The target is thioredoxin from Halobacteria.

Target sequence: MSESEFVTDEPIHVESVEHFQELVDRDGVVLVDFYADWCGPCKMLEPIVENIAADTDAVVLKVDTEELGQLSAAYQVQSIPNVVFFADGEPKKRVVGMRGEEVLRSVVEELSS

Starting minibinder sequence: QLKRKKIKKKIKKKAEEIFNFYKKNAVFDPGDTPIFAFRFKDKDYDETVDVEVKYKDGKEYIYQ

The predicted pose of the binder on its target:
């Protein structure tokens, strides 16, 4: 019996660059939500990414850009919210700004196929 | 007053640079009205401004 990945039903708050690297280096889709507490549109996106974590096999990560500026810089995050999608350990797509849940779900579905 | 006007011009220029960067590198649908934010730091006047940008019908609306 092989269990290399665990599907989570809640977003994971990234604690460090090393923690981030461990989480994105996995099979399947990882959705990374770059945010900050001062960002109104980011707060509007929060329940949407929570639904995706609960309803799909995608792993959802939240990266606080005020705490982890090195990650923001590494992924050229110049505005927030900024959502970077990984598939099988590699970044594949980016969705910028507050968007409807259907937009994010369509990317997850695309990358899962 | 002149300070405020200069900072607003810099913010507008930065917002356009960010939008153009993402237009080439991110998912956009026809008719998208993205709402995004950035923190602008003006080193000449030592000021920090949290900026929200909304694009609608090809026009940008900038809120501070």
């Amino acid at each position: 019996m092989s269990e290399s990945e665990f599907v989570t039903d809640e977003p994971i708050h990234v604690e460090s660059v090393e923690h981030f690297q461990e989480l994105v280096d996995r099979d399947g889709v990882v959705l990374v939500d770059f945010y900050a507490d001062w960002c109104g549109p980011c707060k509007m996106l929060e329940p949407i990414v929570e639904n995706i974590a609960a309803d799909t096999d995608a792993v959802v990560l939240k990266v606080d850009t005020e705490e982890l500026g090195q990650l923001s810089a590494a992924y050229q995050v110049q505005s927030i919210p900024n959502v970077v999608f990984f598939a099988d350990g590699e970044p594949k797509k980016r969705v910028v700004g507050m968007r409807g849940e259907e937009v994010l779900r369509s990317v997850v579905e695309e990358l899962s196929s | 007053q002149l300070k405020r006007k200069k900072i607003k011009k810099k913010i507008k220029k930065k917002a356009e640079e960010i939008f153009n960067f993402y237009k080439k590198n991110a998912v956009f649908d026809p008719g998208d009205t993205p709402i995004f934010a950035f923190r602008f730091k003006d080193k000449d006047y030592d000021e920090t401004v949290d900026v929200e940008v909304k694009y609608k019908d090809g026009k940008e609306y900038i809120y501070q």

None of these binders has been made or assayed, so every structure and outcome is a computed prediction.

Round 1. Is the binder with A26→G predicted to be the better one here?

Result: Yes, it is predicted better and becomes the incumbent. In a binder loop, A26 rests against target R94, whereas glycine makes no lasting contact. Binder V27 loses its backbone hydrogen bond to R94, but it and binder F28 now meet target V96, and binder T48 replaces D50 against target W38. Glycine's flexibility may let the loop settle more favorably.

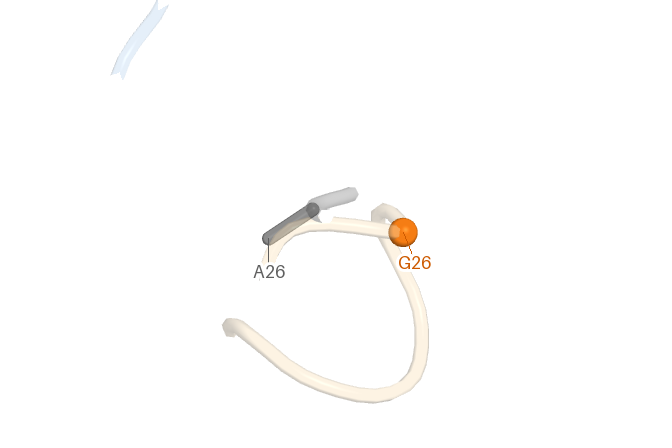
A26→G, with the old binder overlaid on the new pose, has the old side chain in gray and the new in orange; target residues, blue in close-ups, are too distant to appear. Only one of the repeated predictions is pictured each time, with dashes for its possible hydrogen bonds; only those that persist from model to model count as bonds in the text.

Round 2. How is binding predicted to shift, if at all, with I35→G/E60→L?

Result: It shifts sharply downward in the prediction, and the incumbent stays. On the binder's first strand, glycine keeps the backbone hydrogen bond to target M98 but loses I35's packing against target P41. The salt bridge from binder D32 to target R99 also goes. Binder position 60, on the third strand, has no stable target contact either way. Uncovering P41 is a plausible cause, though the mutations are not separated.

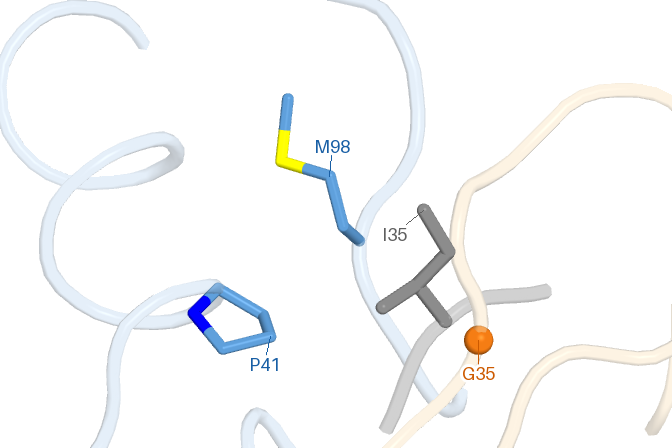
I35→G is shown with target P41 and M98.

Round 3. What does F28→L do to predicted affinity for the target?

Result: It reduces predicted affinity, so F28 stays. Leucine in this binder loop still touches target V96, but binder Y22 trades its hydrogen bonds to the backbone of target Q76 and Q78 for bonds to target S79. The larger aromatic ring may be better at holding the neighboring helix in place.

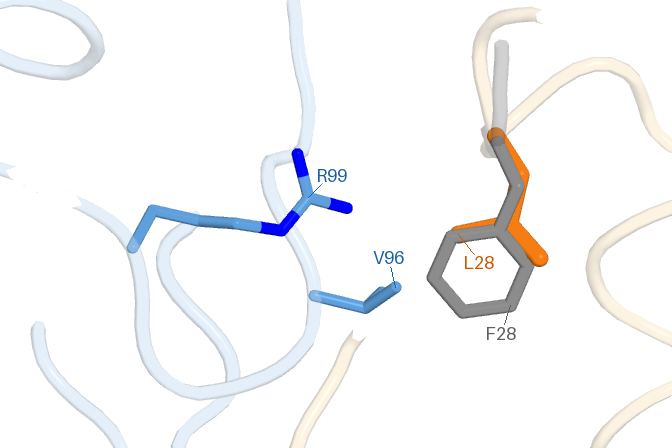
F28→L is shown with target V96 and R99.

Round 4. In which direction does F28→E push modelled binding?

Result: Modelled binding moves steeply downward, and the mutation is dropped. Glutamate gives up target V96 and only grazes target R99, which loses its salt bridge to binder D32. Binder Y22 again moves toward target S79. With phenylalanine ahead of leucine and glutamate far behind, this loop position seems to favor hydrophobic bulk.

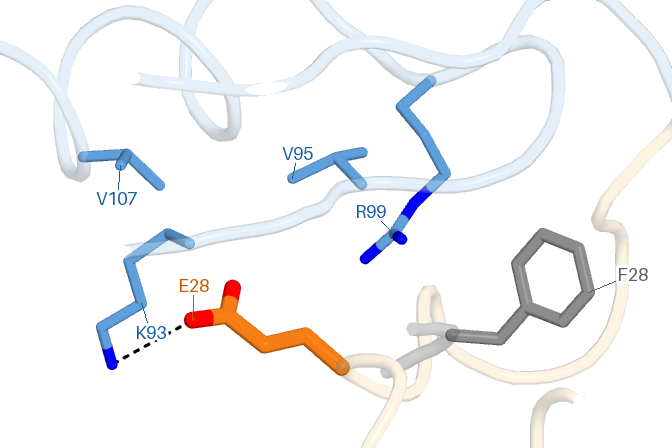
F28→E is shown with target K93, V95, R99 and V107, the old binder overlaid on the new pose.

Round 5. Would swapping the incumbent for the Y22→I variant improve predicted binding?

Result: Yes, it is a predicted improvement, and Y22→I joins A26→G in the incumbent. From the binder's helix, tyrosine hydrogen-bonds to target N82 and the backbone of Q76 and Q78, and lies against Q78, R94 and V96. Isoleucine keeps only V96, which binder V27 and F28 now leave. Meanwhile, binder I18 gains target S79, binder F21 moves from target Q78 to R94, and binder V27 reaches target K93. A compact hydrophobic residue may seat the helix well enough to outweigh the lost hydrogen bonds.

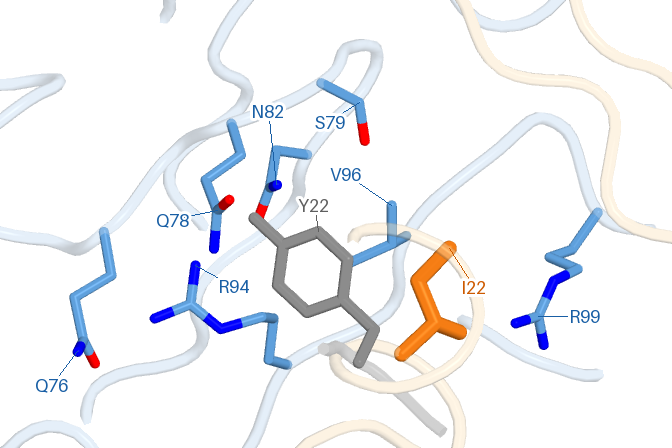
Y22→I is shown with target Q76, Q78, S79, N82, R94 and V96.

Round 6. How would F36→D/R39→W change the interaction with the target?

Result: It is expected to weaken it greatly, and neither mutation is kept. In the incumbent's first strand, F36 lies against target S79, while R39 touches target W38 and forms a salt bridge with target E66. The variant cannot be placed reliably, so its contacts are unknown. Aspartate removes an aromatic surface and tryptophan removes a positive charge; either could be responsible.

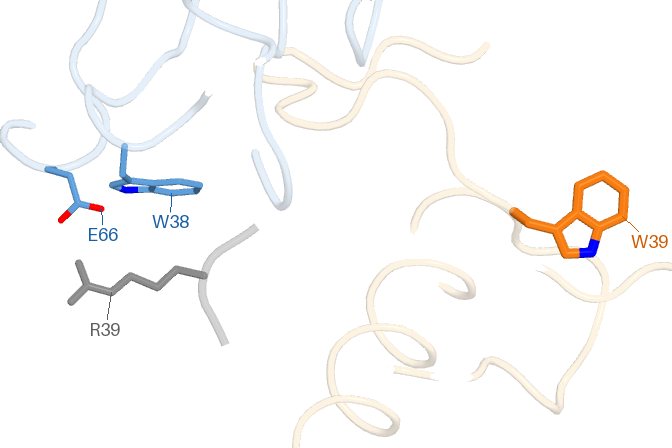
R39→W is shown with target W38 and E66, the variant overlaid on the earlier design's pose.

Round 7. Is the I22→V/A37→I variant predicted to be the better binder?

Result: No, it is predicted far worse, and the incumbent stands. No dependable bound arrangement emerges. Valine shortens the helix side chain that meets target V96. Binder A37 sits against target W38 where the first strand hydrogen-bonds to the backbone of target I80, so a bulky isoleucine might pry the backbones apart. Neither mutation can be blamed alone.

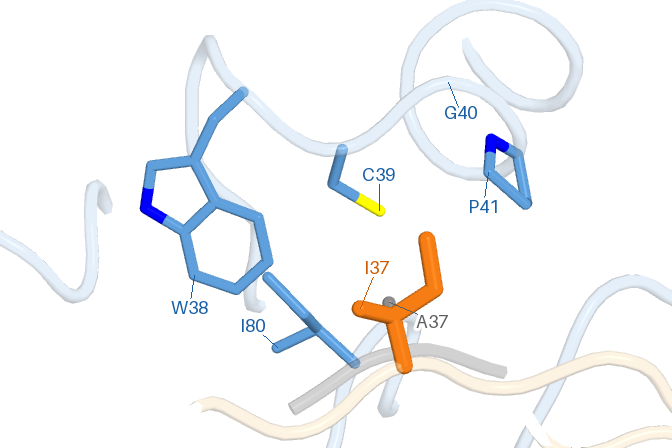
A37→I is shown with target W38, C39, G40, P41 and I80.

Round 8. How does computed binding shift, if at all, with T48→R?

Result: Computed binding hardly shifts, so the incumbent keeps T48. Threonine and arginine both lean on target W38 from a binder loop, and the added charge finds no salt bridge. Binder V27 loses touch with target K93, at no apparent net cost.

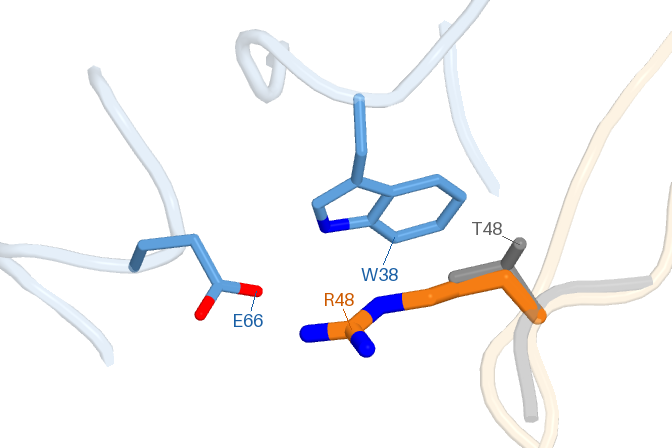
T48→R is shown with target W38 and E66.

Round 9. What does G26→Y/I35→M do to expected affinity?

Result: It greatly reduces expected affinity, and the pair is discarded. Binder G26 only brushes target R94, whereas tyrosine reaches from that loop to target R99. Methionine keeps the strand's contacts with target P41 and M98 and adds target M44. However, the binder shifts position, and its I18, F21 and V27 part from target Q78, R94 and K93, respectively. The local gains may come at the expense of overall fit, with either mutation a possible cause.

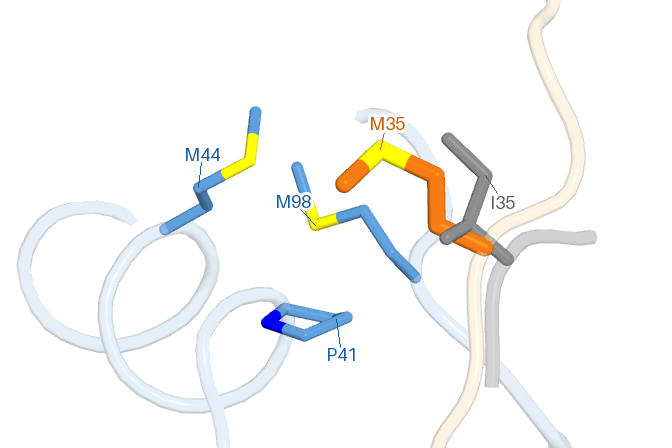
I35→M is shown with target P41, M44 and M98.

Round 10. In which direction does F36→Q push predicted binding?

Result: Predicted binding goes far downward, and F36 is retained. Glutamine on the first strand still meets target S79 and even adds a hydrogen bond to it. Binder D50 replaces T48 at target W38, and binder E52 reaches target P41. These contacts do not explain the drop. Perhaps the ring supplies nonpolar burial or support for the fold that a polar side chain cannot.

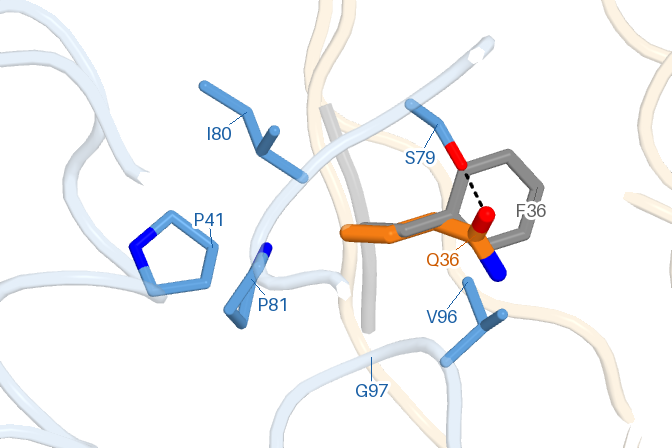
F36→Q is shown with target S79, I80, P81, V96 and G97.

Round 11. Would replacing the incumbent with the I18→P variant improve modelled binding?

Result: No, it is a large predicted setback, and I18 stays. Isoleucine on the binder's helix touches target Q78 and S79, while proline keeps only S79. Binder V27 also loses its packing with target K93 and V95 and its backbone hydrogen bond to R94, which the incumbent has regained. Proline lacks the amide hydrogen that a helix relies on, so a distortion may spread into the following loop.

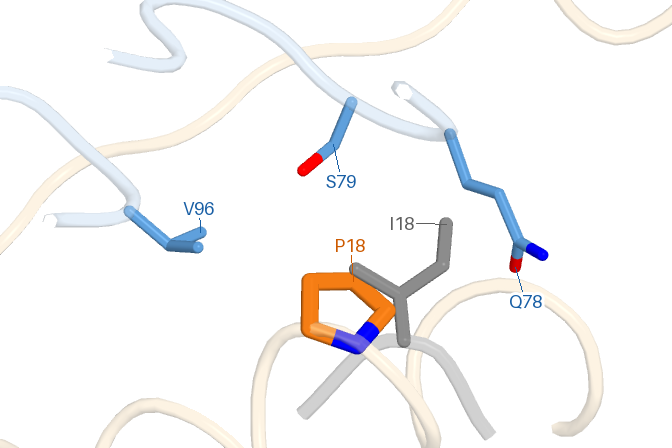
I18→P is shown with target Q78, S79 and V96.

Round 12. How would P34→E change the interaction with the target?

Result: It is predicted to weaken it severely, leaving the incumbent in place. Binder P34, early in the first strand, rests against target R99. Glutamate might seem a natural partner for arginine, but the variant has no trustworthy placement on the target. The site may need nonpolar contact with the arginine's long side chain more than another acid near binder D32.

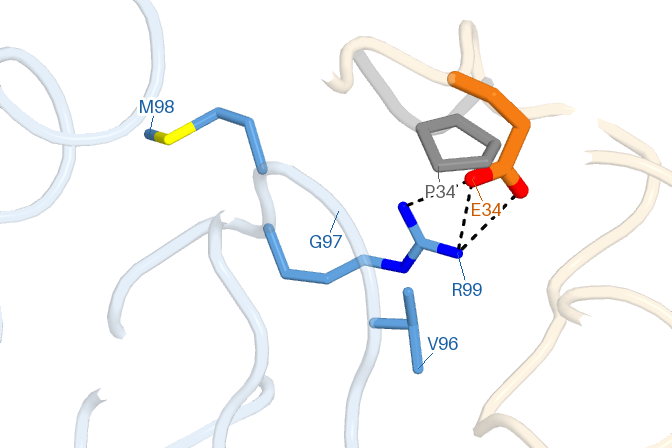
P34→E is shown with target V96, G97, M98 and R99.

Round 13. Is the P34→I/E60→L variant predicted to bind better than the incumbent?

Result: Yes, it is predicted better, and both mutations are carried forward. Isoleucine keeps the contact with target R99, and binder position 60 remains without a steady partner on the target. Binder A37 gains target P41, while binder I18 and V27 lose target Q78 and K93, respectively. Isoleucine is nonpolar and well suited to a strand, which may help. Still, E60→L could contribute, since its appearance in round 2 is also paired with another mutation.

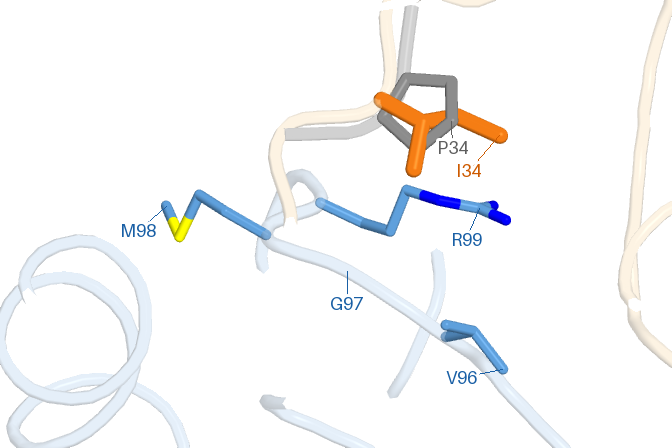
P34→I is shown with target V96, G97, M98 and R99.

Round 14. How is binding expected to shift, if at all, with T48→P?

Result: It is expected to shift upward, and this variant becomes the incumbent. Threonine touches target W38, whereas proline has no persistent target contact. Binder R39 and D50 now lie against W38 instead, and binder I18 recovers target Q78. The benefit appears indirect: proline may shape the loop so that the flanking strands meet the tryptophan better.

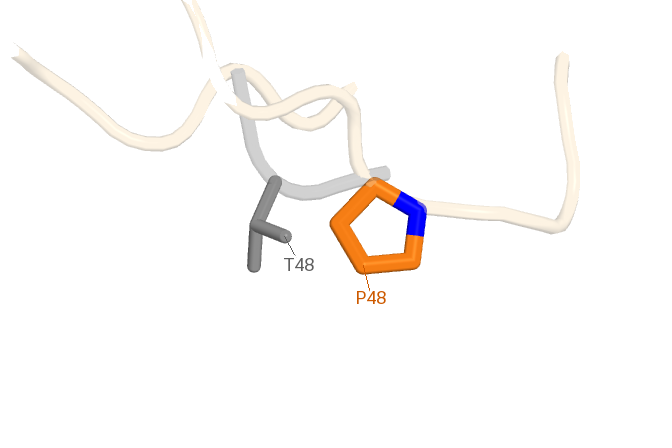
T48→P is shown with the old binder overlaid on the new pose and no target residue near enough to draw.

Round 15. What does I22→R/E52→D do to computed affinity?

Result: It cuts computed affinity substantially, and neither mutation is adopted. Arginine on the helix loses I22's contact with target V96 and finds no stable replacement. On the binder's second strand, E52 lies against target P41, which the shorter aspartate scarcely reaches. Both mutations remove packing against a nonpolar residue, so either or both may account for the decline.

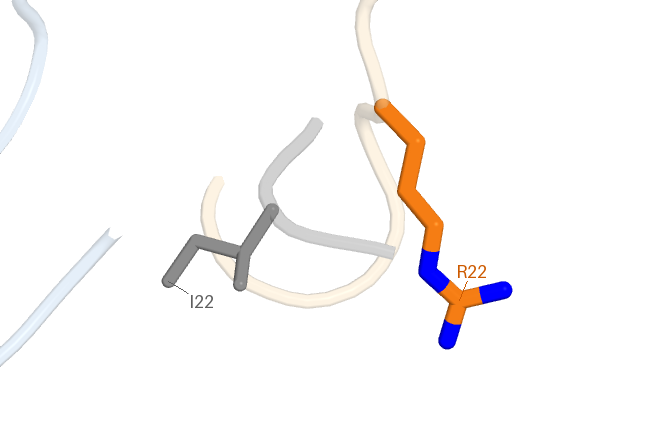
I22→R is shown with the old binder overlaid on the new pose and no target residue within drawing range.

Round 16. In which direction does I22→P push modelled binding?

Result: Modelled binding heads sharply downward, so I22 remains. Proline touches target V96 just as isoleucine does, and the contacts offer no explanation. As at binder position 18, the likely cost is strain from putting proline in the helix.

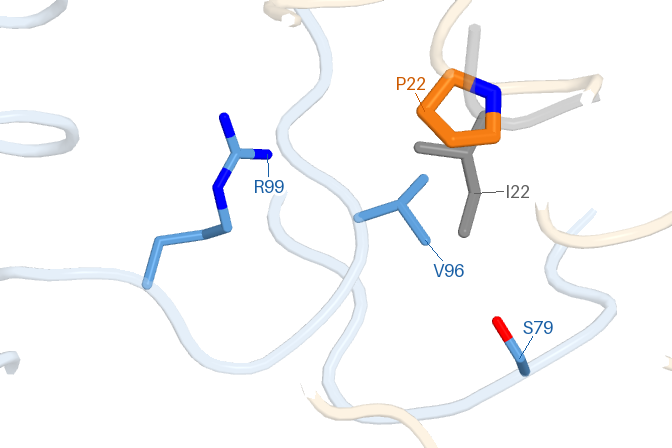
I22→P is shown with target S79, V96 and R99.

Round 17. Would exchanging the incumbent for the R39→L variant improve predicted binding?

Result: No, the prediction is a major setback, and R39 is kept. Leucine on the first strand abandons target W38 and the salt bridge to target E66. It instead meets target T65, V77, Q78 and I80, with a backbone hydrogen bond to Q78. Binder F38 loses target S79, and binder D50 moves from target W38 to P41. The new contacts apparently cannot replace a charge pair that may keep the strand aligned.

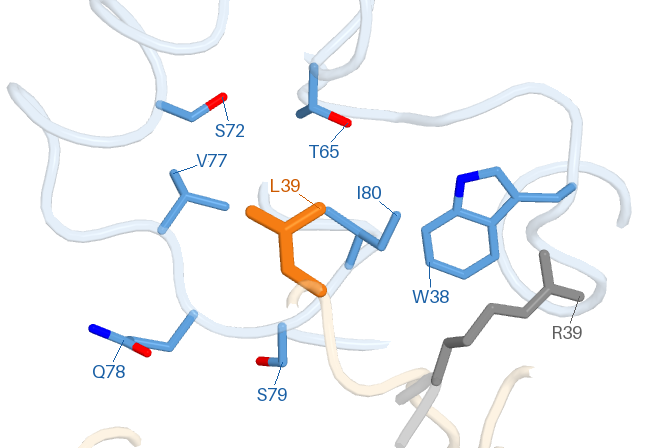
R39→L is shown with target W38, T65, V77, Q78 and I80, the old binder overlaid on the new pose.

Round 18. How would F21→Y change the interaction with the target?

Result: It is predicted to leave it about the same, and the incumbent keeps F21. Phenylalanine on the binder's helix rests against target Q76 and R94, while tyrosine hydrogen-bonds to Q76 instead. Trading that packing for a polar bond seems to break even.

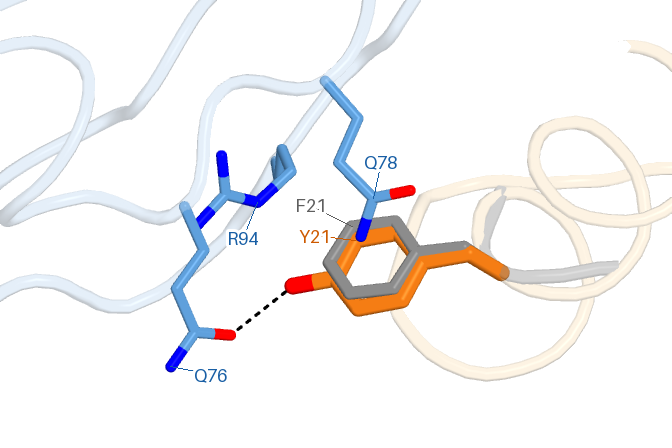
F21→Y is shown with target Q76, Q78 and R94.

The best design overall carries Y22→I/A26→G/P34→I/T48→P/E60→L and is predicted to bind far better than the starting design.

Final sequence: QLKRKKIKKKIKKKAEEIFNFIKKNGVFDPGDTIIFAFRFKDKDYDEPVDVEVKYKDGKLYIYQ

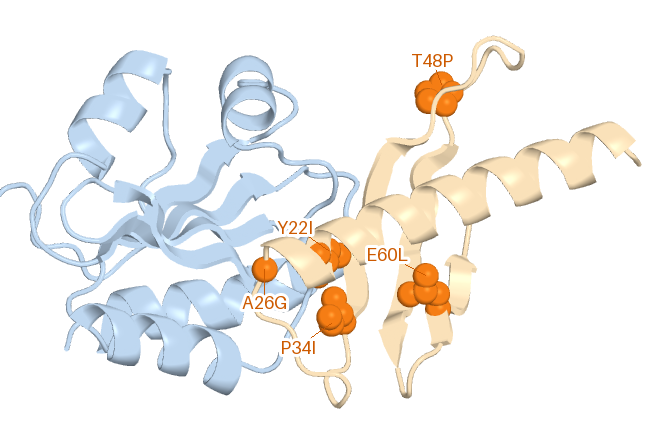
The whole final complex is shown with the target in pale blue, the binder in pale orange and the side chains that differ from the start as orange spheres.

Against this target, the predictions favor a binder strand whose backbone pairs with target M98 and I80 through binder I35 and A37. Along it, they favor a nonpolar residue at 34 against target R99, isoleucine at 35 over target P41, and an aromatic ring at 36 beside target S79, which binder F38 also touches. They also favor a small residue at 37 and arginine at 39 to engage target W38 and E66. The preferences at 35 and 37 are less certain because they rest on paired mutations.

On the binder's helix, the predictions favor isoleucine at 18 against target Q78 and S79, isoleucine at 22 against target V96, and either phenylalanine or tyrosine at 21 by target Q76. In the loops, they favor glycine at 26 and proline at 48, probably for the way they position their neighbors, and phenylalanine over leucine or glutamate at 28. Binder V27 on target R94 and V95, binder D32 on target R99, and binder D50 and E52 on target W38 and P41 complete the modelled interface.

The predictions argue against proline in the binder's helix, acids at 28 or 34, a polar replacement for F36, and giving up the salt bridge from R39. They do not reward an extra hydrogen bond or contact for its own sake: the choices they favor appear to be those that keep the helix and strand seated on the target together.